User: The target is a putative pre-16S rRNA nuclease from Candidatus Shapirobacteria, possibly just one domain, and the binder is a 66-residue minibinder.

Target: MNLLGLDYGKVKIGLAFADGELAEPLKVIYRPDLLEQIAEVCRELKIEKLIMGISEGQSAVKTKEFAITLIDAVGLPIEYQDETLTSQEAVAKMKEVGKRVKDEDAISAALILQGYLDGQSNNITI

Starting binder: NPPLSPADRRLKAAIRREFRALALDPKLSRAIKHEAYITYLVARASSEPASVYRRELDKILRKIAQ

Here is the predicted structure of the unmutated complex.
Amino acid sequence: MNLLGLDYGKVKIGLAFADGELAEPLKVIYRPDLLEQIAEVCRELKIEKLIMGISEGQSAVKTKEFAITLIDAVGLPIEYQDETLTSQEAVAKMKEVGKRVKDEDAISAALILQGYLDGQSNNITI
Amino acid sequence: NPPLSPADRRLKAAIRREFRALALDPKLSRAIKHEAYITYLVARASSEPASVYRRELDKILRKIAQ
């Protein structure tokens, strides 16, 4: 199943892709036309389901509002994944590796998508 | 810093593949696989030289040996 992971933000959205056991960072997209950019990625990669990271509070409200418009634009099912610790883990490893990492939001999207994949299979955990 | 040499780019790609293989290895503990996956993601996005990734790979391999 071809899955697209999303790390939603007001300014930019991180994207990740999976067609197997391991989620891969794809890219970061920016305004304008976020919905059309996502729809194009969905067509190119033959995406069958979208996985959106979700947290709590006002951020969750904005994510759900965007998801409603996104469903209309792509016509694909959307599921949410709790995004606990995704950015923090990446930041900690970046300190160990050295310099700032490009496209951190795409890494966050990959962590979100991988969390979903791990939840689908208790025998394979990353 | 000068651009990475073709040899350095090839070495970095090889090391990234090692991180990925570790992340998928069913014989490794959940914690080690997770660390390998995070390191793989960072290595894909980082412009650091191959020596940095070699050091990170060695850290993971030492944990496996424990």

What does the site look like?

Expert: The binder's second helix lies across a nonpolar patch formed by target Leu22, Pro25, Ile107, Ala110 and Leu111, bordered by charged Glu24, Glu89 and Lys93. All structures and binding effects here are computed, with no experiment behind them.

User: What do the binder substitutions Arg20→Trp, Lys33→Tyr, Tyr37→Asn and Arg44→Trp do together?

Expert: Both arginines form salt bridges with target Glu24, and Lys33 has no stable partner. Tyr37 rests against target Leu22, Leu111 and Gln114 and hydrogen-bonds to the backbone of Ala23 and Ala110. Predicted binding is greatly reduced, with no reliable placement. Losing both salt bridges and the ring could each contribute.

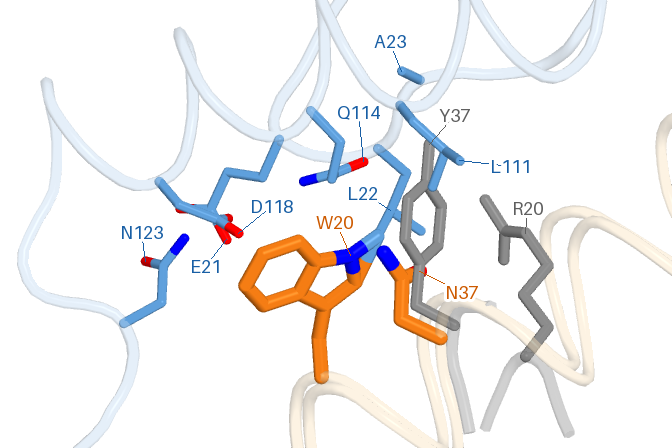
Tyr37→Asn and Arg20→Trp near target Leu22, Ala23 and Leu111, with old side chains gray, new ones orange and target residues blue. These views use one predicted model apiece and draw its polar contacts as dashes; only those that persist from model to model count as bonds in the text.

User: What about Tyr37→Leu, Leu41→Val, Ala45→Gly and Glu48→Asn?

Expert: Besides Tyr37's contacts, these involve Leu41's with target Pro25, Ile107, Ala110 and Leu111. Ala45 touches Ile107 and shares a backbone hydrogen bond with Lys102, while Glu48 grazes Val97. The design scores below the current lead, still the starting binder, and its position is uncertain. Smaller side chains may underfill the patch.

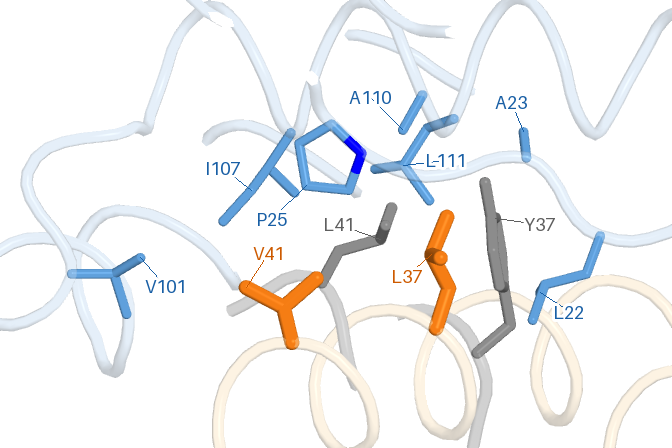
Tyr37→Leu and Leu41→Val near target Leu22, Pro25 and Ile107.

User: And Asn1→Val, Arg20→Ala, Tyr40→Phe and Lys59→Ala?

Expert: Arg20 and Tyr40 both bond to target Glu24, Lys59 brushes Glu96, and Asn1 is free. The set is predicted to impair binding. Phe40 lies against target Leu22 and Glu24 but has no hydroxyl to donate, and Ala20 only skims Leu22. Binder Arg16 picks up Glu24, apparently without making up the loss.

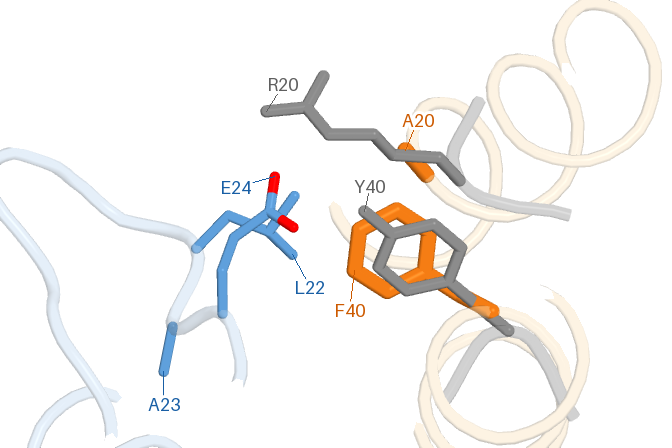
Tyr40→Phe and Arg20→Ala beside target Leu22 and Glu24.

User: How do Glu35→Tyr, Ile38→Tyr, Arg44→Gln and Lys59→Ser fare?

Expert: Glu35 pairs with target Lys93, Ile38 touches Glu89 and Lys93, Arg44 pairs with Glu24, and Lys59 skims Glu96. Predicted binding is reduced, and no clear arrangement emerges. Lost charge pairs or crowding at 38 might be responsible.

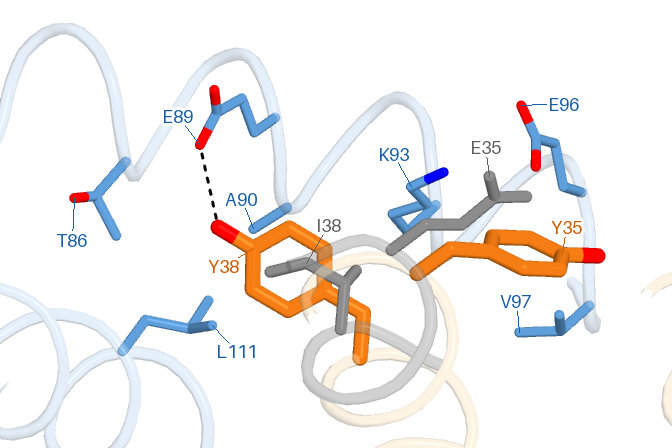
Ile38→Tyr and Glu35→Tyr near target Glu89 and Lys93.

User: What happens with His34→Val and Tyr37→Val?

Expert: His34 hydrogen-bonds to target Glu89, and Tyr37 reaches the backbone of Ala23 and Ala110. This design scores far below the current lead, without a dependable pose. Valine's short, nonpolar side chain can supply none of those bonds, a likely cause.

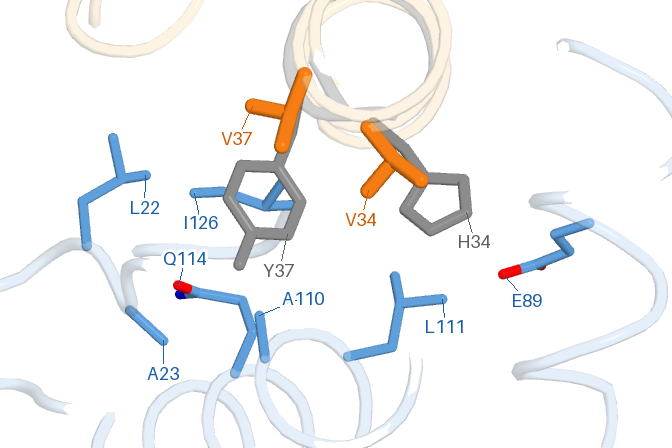
Tyr37→Val and His34→Val, overlaid on the earlier design's pose, near target Ala23, Glu89 and Ala110.

User: And Glu48→Leu alone?

Expert: Glu48 sits in a binder loop, just reaching target Val97. Predicted binding is essentially unchanged. Leu48 grazes target Gly98 and Lys99, probably burying too little surface to matter, and binder Val42 loses touch with Val97. The substitution is not kept.

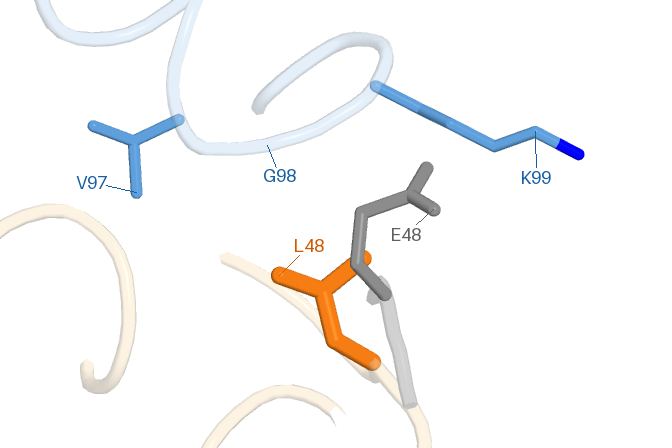
Glu48→Leu beside target Val97, Gly98 and Lys99.

User: What of Tyr40→Val, Leu41→Ala, Arg44→Glu and Glu48→Ser?

Expert: Tyr40 and Arg44 hold target Glu24, Leu41 fills the nonpolar patch, and Glu48 is peripheral. These are predicted to impair binding severely, leaving the placement unresolved. Plausibly, alanine leaves a cavity while Glu44 repels its predecessor's partner.

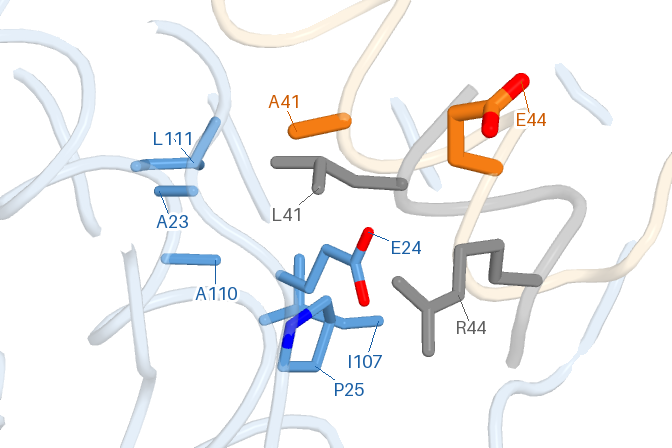
Leu41→Ala and Arg44→Glu near target Glu24, Pro25 and Ile107.

User: How about Tyr37→Met, Ile38→Arg, Thr39→Asp and Lys59→Asn?

Expert: Tyr37 bonds to the target backbone, Ile38 and Thr39 lean on target Lys93, and Lys59 brushes Glu96. Predicted binding is sharply reduced, and the docking is unreliable. Methionine lacks tyrosine's hydroxyl, and Arg38 may repel Lys93, though the effects cannot be separated.

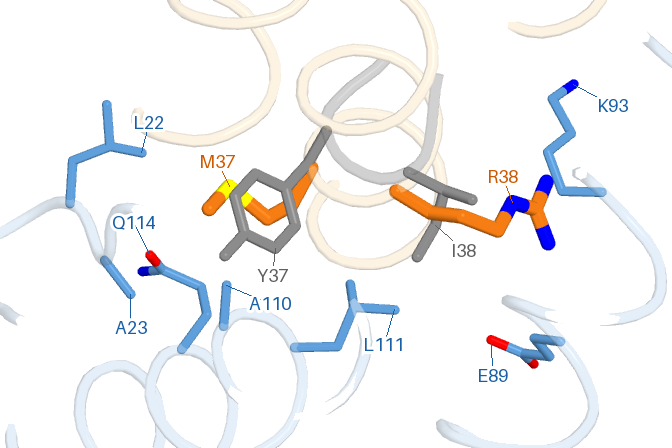
Tyr37→Met and Ile38→Arg near target Leu22, Lys93 and Leu111.

User: And Leu24→Met with Lys59→Arg?

Expert: Binder Leu24, in the first helix, touches target Leu22, while Lys59, in the third, skims Glu96. The design scores level with the current lead and is set aside. Met24 preserves the contact. Arg59 pairs with target Glu96 but approaches positive Lys93, perhaps cancelling the benefit.

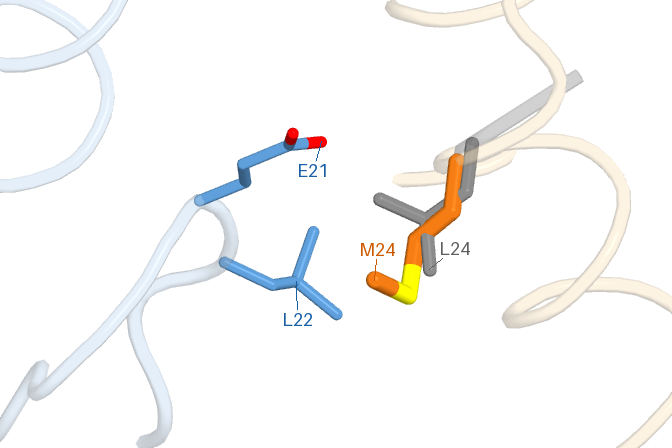
Leu24→Met beside target Glu21 and Leu22.

User: What do Ala45→Ile and Glu48→Leu do?

Expert: Ala45 meets target Ile107 and the Lys102 backbone, and Glu48 grazes Val97. Predicted binding is about the same, so neither is kept. Ile45 contacts target Asp103 and Ile107, and Leu48 contacts Lys99. Losing the Lys102 hydrogen bond may offset the added packing.

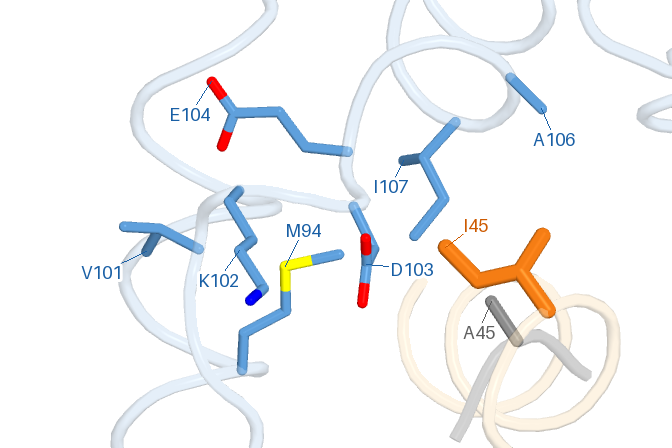
Ala45→Ile near target Lys102, Asp103 and Ile107.

User: And His34→Arg?

Expert: His34, early in the second helix, hydrogen-bonds to target Glu89. The substitution is predicted to improve binding, and this design becomes the current lead. Arg34 forms salt bridges with both target Glu89 and Asp118. Its length and dependable positive charge likely suit this acidic corner.

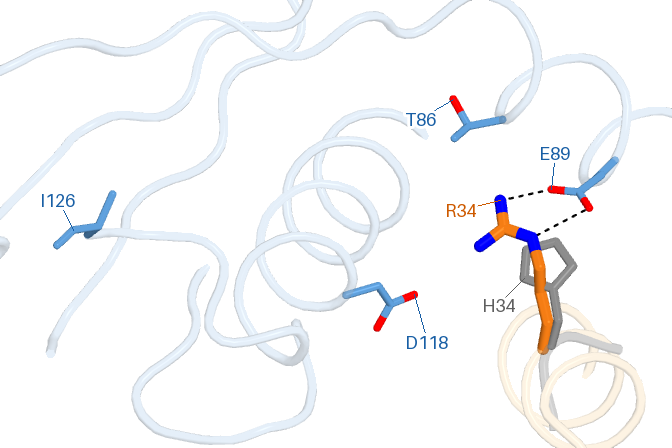
His34→Arg near target Glu89 and Asp118.

User: From there, what about Arg34→Tyr and Ala45→Gly?

Expert: Arg34 links those two acids, and Ala45 touches target Ile107. The pair scores below the current lead. Tyr34 rests on target Ile126 without either salt bridge, while Gly45 keeps the Lys102 backbone bond but loses Ile107. Either loss could explain it.

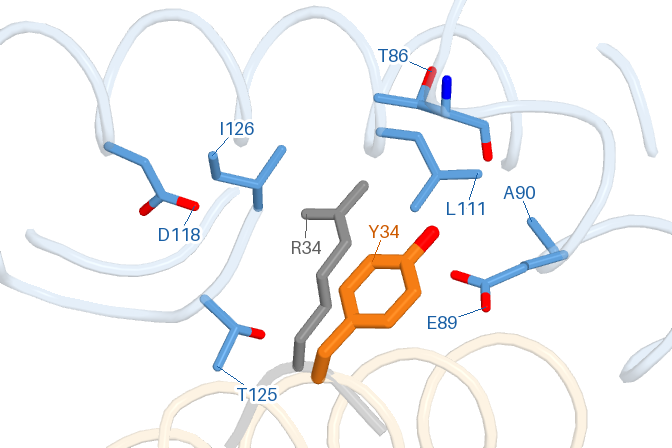
Arg34→Tyr near target Glu89, Asp118 and Ile126.

User: And Ala45→His with Glu48→Leu?

Expert: Ala45 contacts target Lys102 and Ile107, and Glu48 brushes Val97 through Lys99. Predicted binding is reduced. His45 retains alanine's contacts and adds target Pro25, while Leu48 meets Lys99. However, binder Arg44 loses its packing with Pro25, and Val42 trades Met94 for Val101, so the ring may disturb its neighbours.

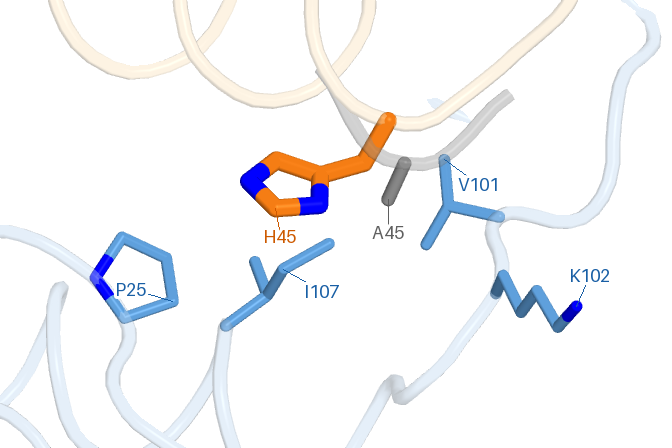
Ala45→His near target Pro25, Lys102 and Ile107.

User: What comes of Leu41→Trp and Arg44→Met?

Expert: Leu41 nestles among target Pro25, Ile107, Ala110 and Leu111, and Arg44 pairs with Glu24. The design scores far below the current lead, with no trustworthy placement. Tryptophan may overfill the space, and methionine cannot form the salt bridge.

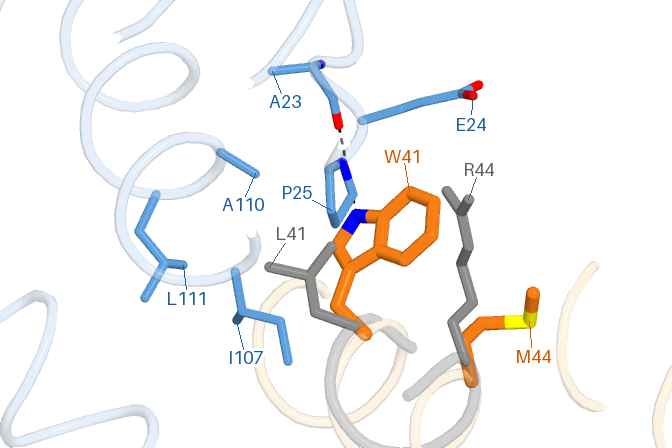
Leu41→Trp and Arg44→Met near target Glu24, Pro25 and Leu111.

User: How about Glu35→Met and Glu56→His?

Expert: Both glutamates pair with target Lys93, though Glu56 also sits near negative Glu96. Together the substitutions are predicted to impair binding. Met35 finds no lasting partner, and His56 lies against target Glu96 and Val97. Binder Thr39 gains a hydrogen bond to Lys93, probably a poor exchange for the salt bridges.

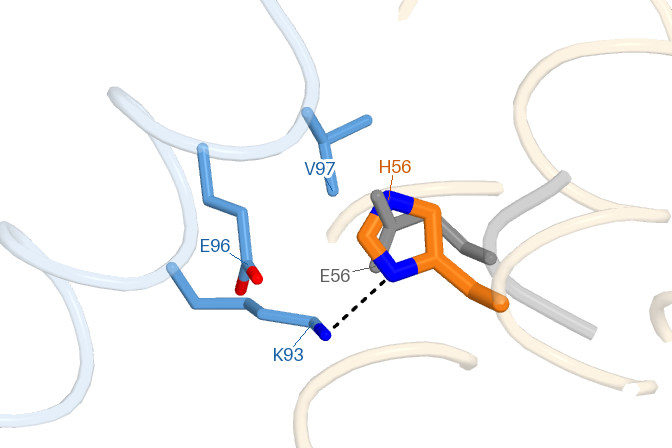
Glu56→His beside target Lys93, Glu96 and Val97.

User: And Lys33→Arg with Ala45→Lys?

Expert: Lys33 has no stable partner, while Ala45 meets target Lys102 and Ile107. Predicted binding is improved, and both carry into the new current lead. Lys45 keeps those contacts, touches target Pro25, pairs with Asp103 and hydrogen-bonds to the Leu26 backbone. Arg33 engages Ile124 and the Thr125 backbone in the target's tail, where binder Arg30 and Arg34 also gain contacts. Either end of the helix could supply the gain.

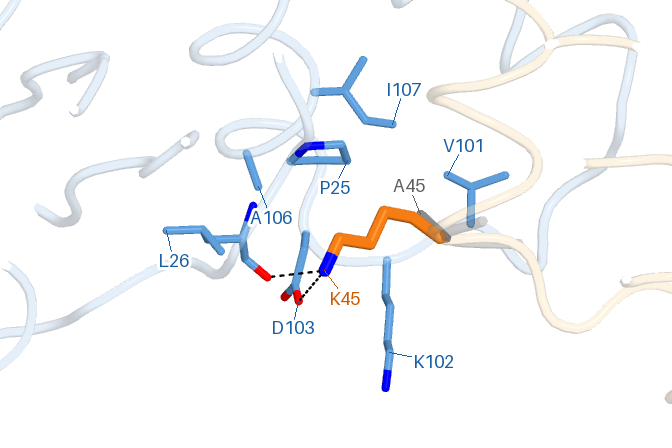
Ala45→Lys near target Pro25, Leu26, Asp103 and Ile107.

User: What about Asp8→Glu, Glu48→Leu, Tyr53→Phe and Ile64→Val?

Expert: Of these, only Glu48 touches the target, now hydrogen-bonding to the Arg100 backbone. The design scores above the current lead and replaces it, keeping all four. Leu48 settles against target Val97, Gly98 and Arg100, while the others remain off the interface. That packing may help, but this substitution alone was neutral earlier, so the contacts leave the gain partly unexplained.

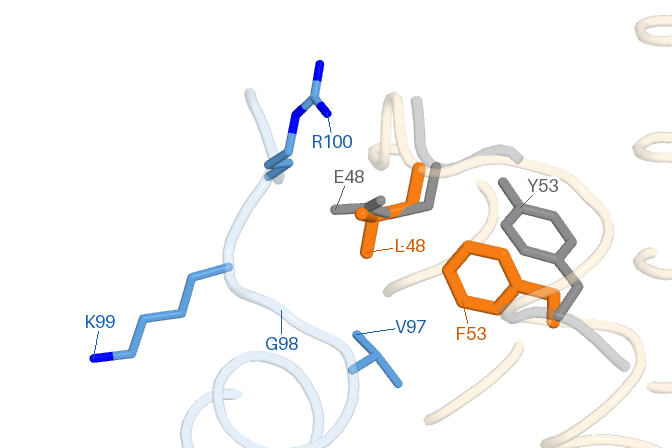
Glu48→Leu and Tyr53→Phe, with target Val97, Gly98 and Arg100.

User: And Arg20→Ser, Arg30→His, Leu41→Glu and Arg44→Tyr?

Expert: Arg20 and Arg44 pair with target Glu24, Arg30 pairs with Asp118 and holds the tail, and Leu41 occupies the nonpolar patch. Predicted binding is drastically reduced, and the pose becomes uncertain. Burying a charge while removing those salt bridges is probably costly.

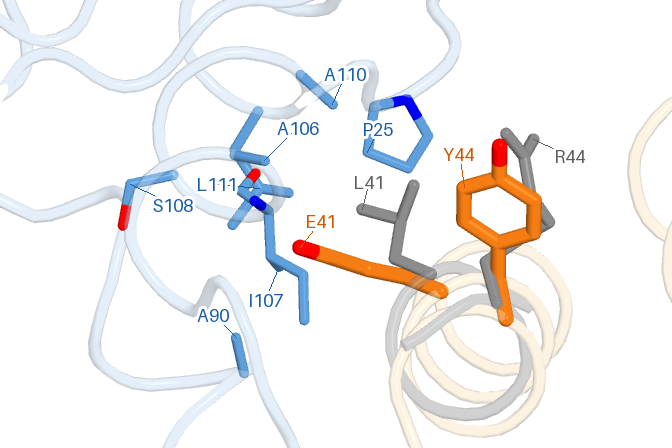
Leu41→Glu and Arg44→Tyr, overlaid on the earlier design's pose, near target Pro25, Ile107 and Leu111.

User: Which design is best overall?

Expert: The one carrying Asp8→Glu, Lys33→Arg, His34→Arg, Ala45→Lys, Glu48→Leu, Tyr53→Phe and Ile64→Val. It scores far above the start, with a confidently predicted interface.

Final binder: NPPLSPAERRLKAAIRREFRALALDPKLSRAIRREAYITYLVARKSSLPASVFRRELDKILRKVAQ

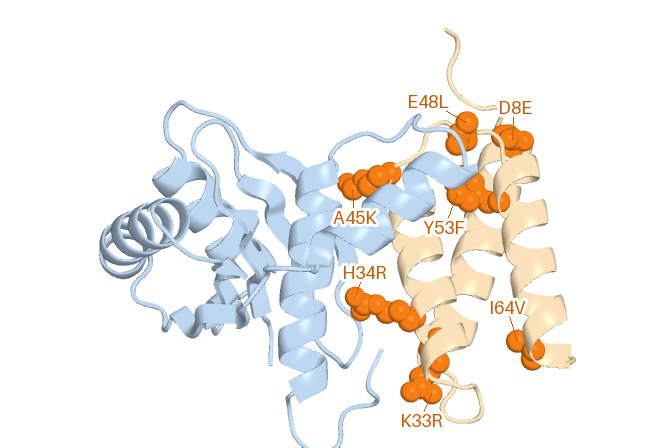
The final complex, with the target pale blue, the binder pale orange and side chains differing from the start as orange spheres.

User: So what does this target want from a binder?

Expert: The predictions favor a helix with Tyr37 and Leu41 at its centre, the tyrosine bonding to target backbone and the leucine filling the nonpolar patch. Every design replacing either scores lower, though always alongside other substitutions.

Around that centre, they favor complementary charges: binder Arg20 and Arg44, helped by Tyr40's hydroxyl, for target Glu24, and binder Glu35 and Glu56 for target Lys93. Arg34, facing target Glu89, is the only improvement shown in isolation. Long, positive side chains also appear to suit binder positions 30 and 33, by the target's tail, and 45, by target Asp103.

They argue against shrinking, enlarging or charging Leu41, dropping Tyr37's ring and hydroxyl, and stripping the partners from target Glu24 or Lys93.